# Nanobody design against an Actinoplanes anti-sigma factor antagonist

Target sequence: MSEQYLSVSVEQVAPAVTVLTPIGEIDRDSSPALAEAAEPPLDADGCRLIVDLSGVTFCDSAGINLLFRLHRRVAARGGAVSVAGARGIVLQALTVINMSRMLSMHPTLDEAVREATA

Starting nanobody, numbered sequentially: QVQLVESGGGSVQPGGSLRLSCVVSGYTFSIDAVGWFRQVPGKGLEWVSGIDLRMGITYYADSVKGRFTISQDNAKNTVYLQMNSLKPEDTAMYYCAAGESVGLRPEKYEYWGKGTQVTVSS

Folding the sequences together gives this model.
Amino acid sequence: MSEQYLSVSVEQVAPAVTVLTPIGEIDRDSSPALAEAAEPPLDADGCRLIVDLSGVTFCDSAGINLLFRLHRRVAARGGAVSVAGARGIVLQALTVINMSRMLSMHPTLDEAVREATA
Amino acid sequence: QVQLVESGGGSVQPGGSLRLSCVVSGYTFSIDAVGWFRQVPGKGLEWVSGIDLRMGITYYADSVKGRFTISQDNAKNTVYLQMNSLKPEDTAMYYCAAGESVGLRPEKYEYWGKGTQVTVSS
């Protein structure tokens, strides 16, 4: 049962390109819902997974670590994880840890989708 | 067994500065985060700032960003909240809280201090 302060939707926007859209707060208690939503796309080789953070108002270290774990799993199968639309307190946290050294970050979902489908 | 003790509160004029301290003592494997909350009488707790002690990630409410700085000194088991450019609306009882991870919600924190008063007035 997912935590009531996080909802996650999944949309395949192109062959092997999937967008996860969490809305709310990502933390140790809610991040399993994001992890569960990511499982079906991870079955495909070469999966490009985009996490749209534009509706995320908070993300703790558990959420950040989940993004890294998803990236490692997808990369092992020839794909990649990227994030889009982080802002406010979430963007601040991702900047402090230099997330852009580990995975692609885009200001908007549209930019992330264009890169993933190019 | 875990105890959090705040100190450093007091009275200042608007524009002044204070540094709050939160000393964490006692044995536990589960403290990886400290948060600061504040409360005006008759109001609920307002989240102010947090620090992830393991990754060093710091978080600030919009109302204090740019004026307050949270930091840690692991040698002293102490977390600090440096408060600059204080305003009358910063007047509140300030509490430190500790838990496994930073969160905006008070129920994410297992251990709480008793608070230190900050008063900003002429």

The structures and binding effects here are computed predictions, so experiments might show something different.

## 1. L104->S

Our template, the best design so far, is initially the starting nanobody. Its CDR3 residue L104 rests against target F58. Does L104->S weaken or strengthen binding?

Prediction: It weakens binding greatly. No reliable bound arrangement emerges, probably because small, polar serine cannot replace leucine's hydrophobic contact with the ring.

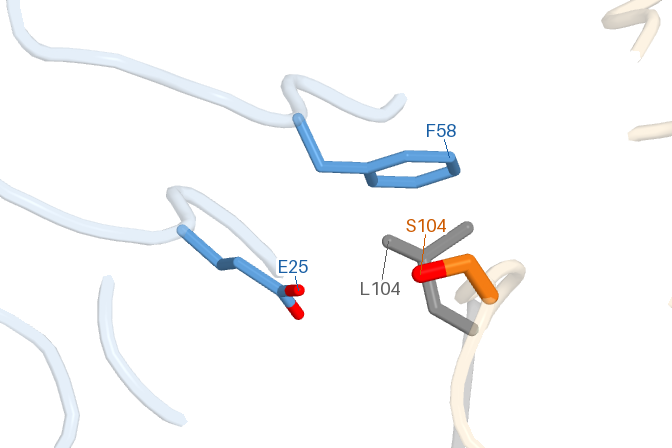
L104->S, with the old side chain gray, the new one orange, and target E25 and F58 blue. Only one of the repeated predictions is pictured each time, with dashes for its possible hydrogen bonds; the discussion ignores those that don't recur across predictions.

## 2. Y59->F

In CDR2, Y59 touches target F58, I89 and A93 and hydrogen-bonds to the backbone of target C59. Does Y59->F favour binding or disfavour it?

Prediction: It strongly disfavours it. Phenylalanine touches target F58 and D60 but lacks the hydroxyl that likely anchors the ring. Elsewhere, binder E100 gains packing against target R28, while binder I57 loses target A93 and binder S101 loses its bond to target D60.

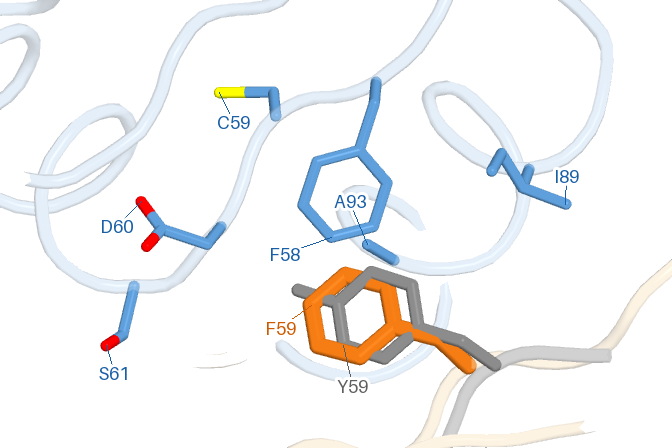
Y59->F with target F58, C59, D60, I89 and A93.

## 3. G103->L

G103 in CDR3 only grazes target F58. Does the G103->L mutant gain or lose affinity relative to the template?

Prediction: It loses affinity. Leucine lies against target D27, and binder K108 gains packing on target Y5. A greasy side chain is probably a poor neighbour for a carboxylate.

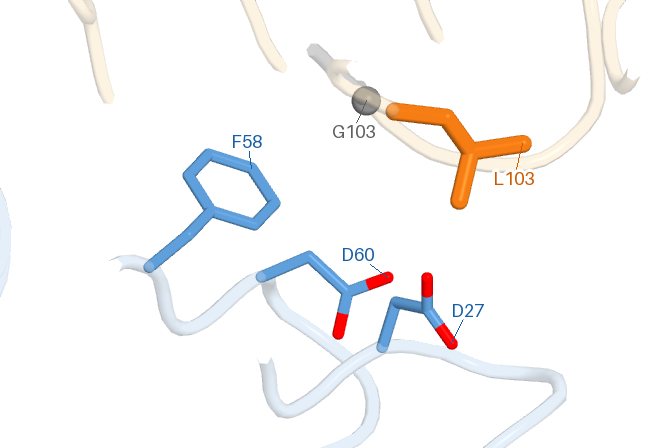
G103->L with target D27, F58 and D60.

## 4. D52->Y

D52 in CDR2 hydrogen-bonds to target S61. Would D52->Y strengthen the binder's grip?

Prediction: No, it weakens the grip severely. The mutant has no dependable docked position, suggesting that a bulky ring cannot fit where the short aspartate bonds.

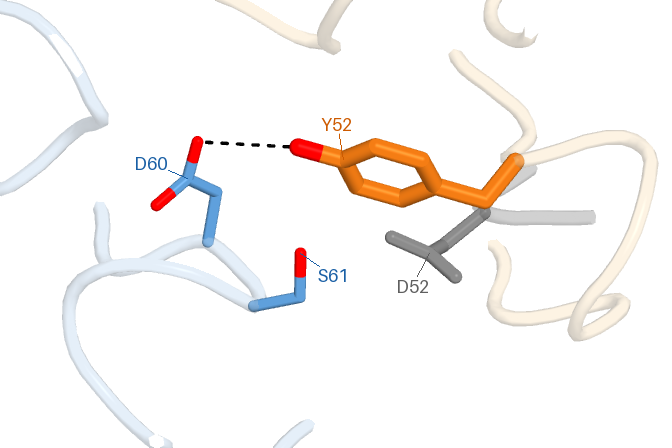
D52->Y with target D60 and S61.

## 5. R105->N

R105 in CDR3 leans on target Y5 and forms a salt bridge with target E25. How would you characterise binding after R105->N?

Prediction: Greatly impaired. Asparagine, neutral and probably too short, makes no lasting target contact. Binder I57 picks up target S61, but binder S101 loses its bond to target D60.

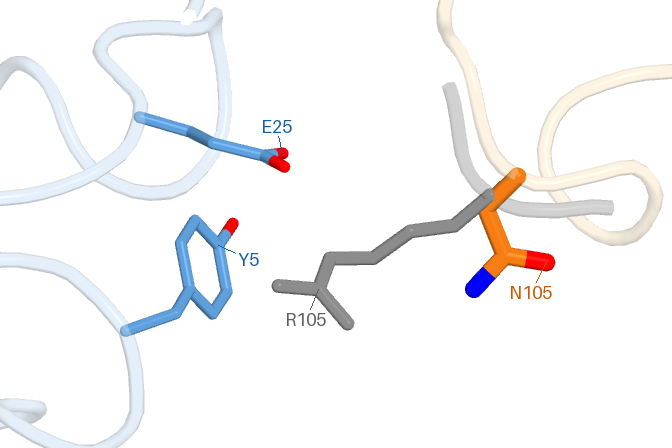
R105->N with target Y5 and E25.

## 6. T58->G

T58 in CDR2 has no persistent contact with the target. What's the verdict on T58->G?

Prediction: Unfavourable, with much weaker binding. Glycine makes no lasting contact either, and the bond from binder S101 to target D60 disappears. Local contacts do not explain the loss; perhaps glycine loosens the strand carrying binder I57 and Y59.

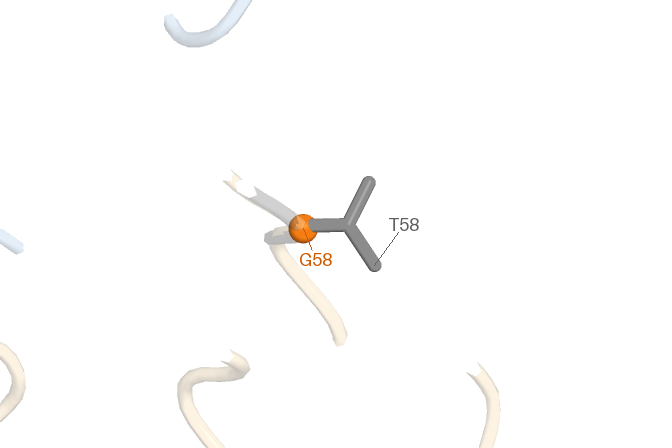
T58->G, with no target residue near enough to draw.

## 7. S101->Y

S101 in CDR3 hydrogen-bonds to target D60. Does S101->Y weaken or strengthen binding?

Prediction: It strengthens binding, and this mutant becomes the template. Tyrosine spreads across target R28, D60 and A62, and the broader contact plausibly outweighs the lost hydrogen bond.

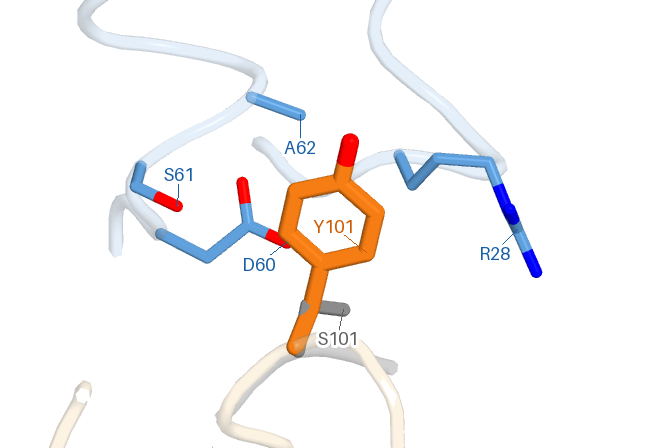
S101->Y with target R28, D60, S61 and A62.

## 8. M55->N

In this template, M55 in CDR2 nestles against target S61 and I97. Does M55->N favour binding or disfavour it?

Prediction: It heavily disfavours it. No convincing complex results. Methionine's long, flexible, nonpolar chain likely suits target I97 better than a short amide does.

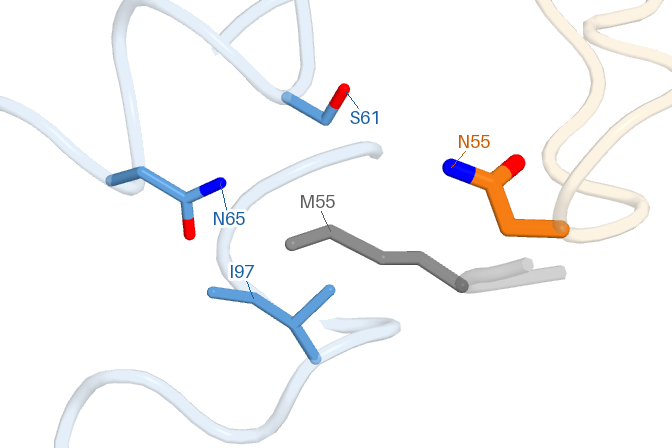
M55->N with target S61, N65 and I97.

## 9. G103->N

Binder G103 still just brushes target F58. Does the G103->N mutant gain or lose affinity?

Prediction: It gains affinity, so N103 joins Y101 in the template. Asparagine hydrogen-bonds to target D27, although binder K108 gives up its salt bridge to that residue. The contrast with leucine suggests that this aspartate rewards a polar partner.

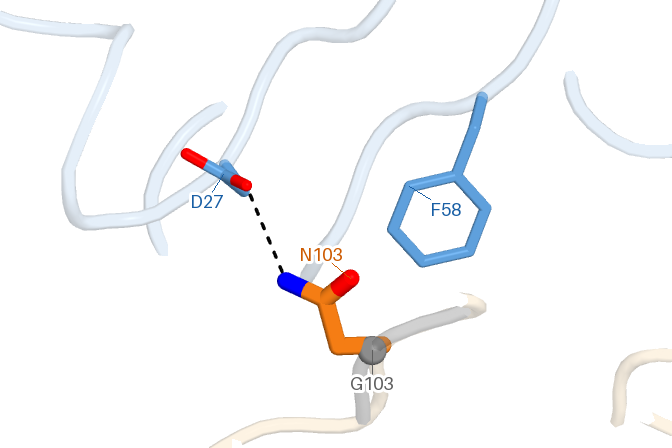
G103->N with target D27 and F58.

## 10. Y59->D

Binder Y59 now touches target F58 and A93 and keeps its bond to the backbone of target C59. Would Y59->D tighten the grip?

Prediction: No, the grip is far weaker. The binder cannot be placed with confidence. Aspartate removes the ring and the hydrogen-bond donor, and probably puts a charge in unwelcoming nonpolar surroundings.

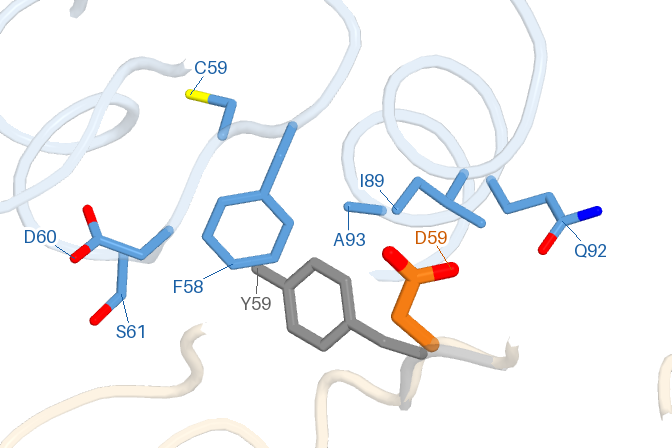
Y59->D laid onto the earlier design's pose, with target F58, C59 and A93.

## 11. Y59->Q

Consider the same tyrosine, with its contacts to target F58, C59 and A93. How would you characterise binding after Y59->Q?

Prediction: Severely impaired. Yet glutamine touches target F58 and A93 and bonds to the backbones of target C59 and I89. Binder W47 also gains contact with target I89, and binder Y60 makes a backbone hydrogen bond with target Q92. These contacts do not explain the loss, though tyrosine's rigidity may matter.

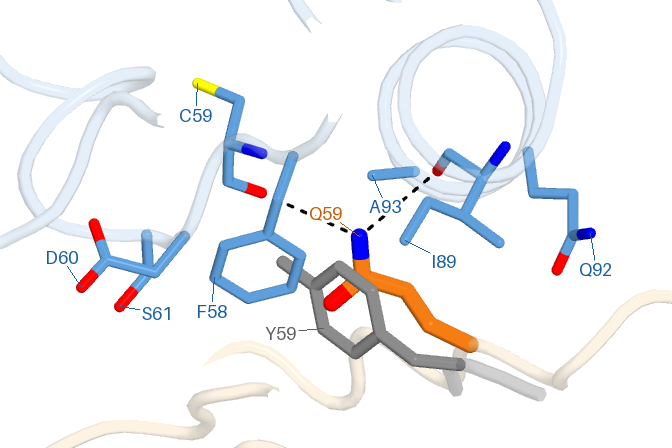
Y59->Q with target F58, C59, I89, Q92 and A93.

## 12. Y101->N

Binder Y101 covers target R28, D60 and A62. What's the verdict on Y101->N?

Prediction: Neutral, with binding about unchanged, so the template keeps Y101. Asparagine stays against target D60 and hydrogen-bonds to target S61, which may compensate for its smaller surface.

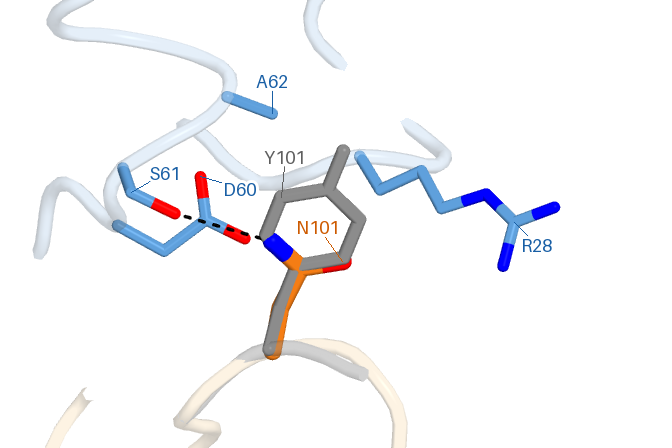
Y101->N with target R28, D60, S61 and A62.

## 13. I57->F

I57 in CDR2 sits against the target's helical residues A93 and I97. Does I57->F weaken or strengthen binding?

Prediction: It weakens binding sharply. No trustworthy binding mode appears. Both side chains are hydrophobic, so the ring's size and shape are the likely problem.

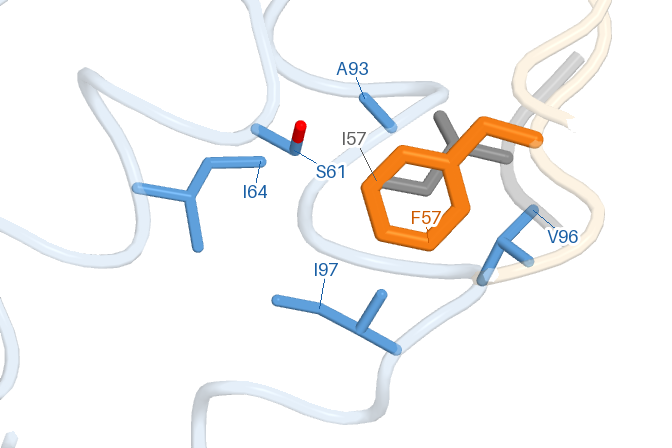
I57->F with target I64, A93, V96 and I97.

## 14. V102->S

V102 in CDR3 contacts target F58. Does V102->S favour binding or disfavour it?

Prediction: Neither, it seems, and V102 stays. Serine only skims target F58 and D60, while binder Y59 and K65 lose their respective contacts with target A93 and Q92. Valine's packing appears dispensable, perhaps because binder L104 and Y59 still cover target F58.

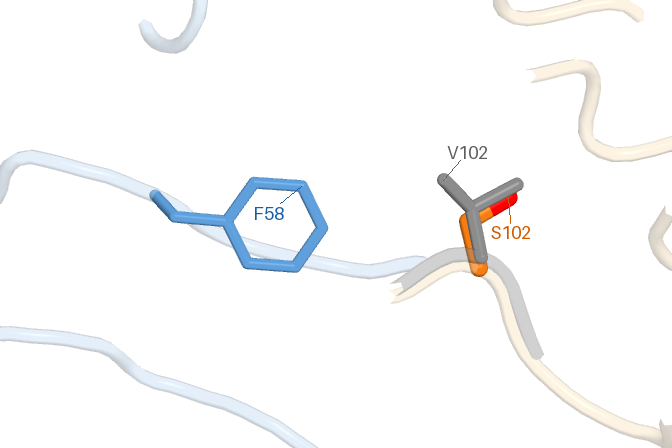
V102->S with target F58.

## 15. G56->A

G56 in CDR2 scarcely reaches target V96. Does the G56->A mutant gain or lose affinity?

Prediction: Neither; affinity is roughly conserved, and G56 remains. Alanine's contact with target V96 is just as marginal, so the extra methyl seems to be tolerated without contributing.

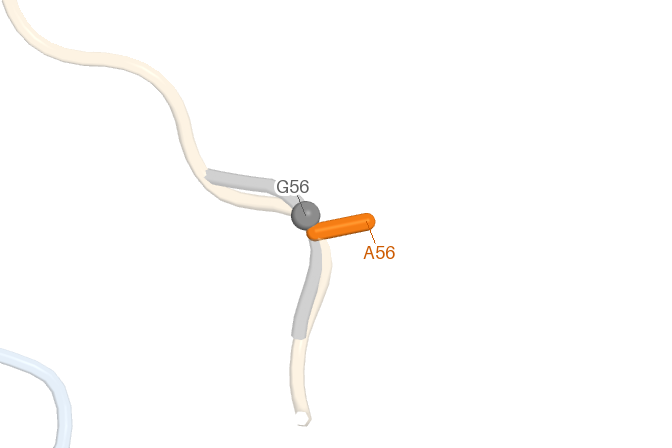
G56->A, with no target residue close enough to show.

## 16. R105->H

Binder R105 still lies against target Y5 and pairs with target E25. Would R105->H strengthen the grip?

Prediction: No, binding stays roughly where it was, and R105 is retained. Histidine touches target E25 and hydrogen-bonds to it. Set beside asparagine, this suggests that reaching the glutamate matters more than forming a salt bridge.

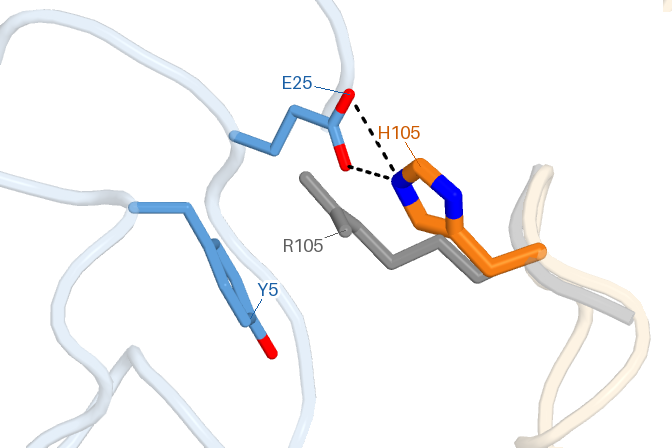
R105->H with target Y5 and E25.

## The final design and what this target wants

The best design is S101->Y/G103->N, predicted to bind far better than the starting nanobody, with a confidently modelled interface.

Final sequence: QVQLVESGGGSVQPGGSLRLSCVVSGYTFSIDAVGWFRQVPGKGLEWVSGIDLRMGITYYADSVKGRFTISQDNAKNTVYLQMNSLKPEDTAMYYCAAGEYVNLRPEKYEYWGKGTQVTVSS

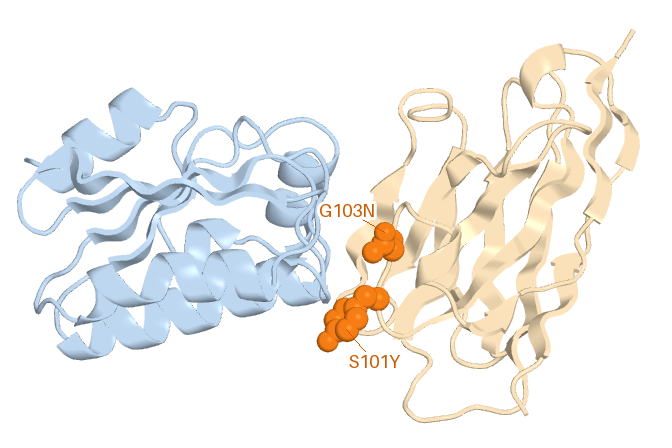
The final complex, with the target pale blue, the binder pale orange, and the S101->Y/G103->N side chains as orange spheres.

In the binder's CDR2, the predictions favour a close fit: small, polar D52 bonding to target S61, nonpolar M55 and I57 against target I97, and Y59 offering a ring to target F58 and a hydroxyl to the backbone of target C59.

In CDR3, they favour hydrophobic L104 on target F58 and polar partners for the target's acids: asparagine at 103 for D27, and arginine or histidine at 105 for E25. Tyrosine and asparagine serve about equally at binder position 101. Binder E100 and K108 form salt bridges with target R28 and D29, though neither is tested by a change.

The predictions tolerate serine at binder position 102 and alanine at 56. They argue against bulky rings at 52 and 57, short polar residues at 55 and 104, glycine at 58, leucine at 103, asparagine at 105, and replacing Y59 with phenylalanine, aspartate or glutamine.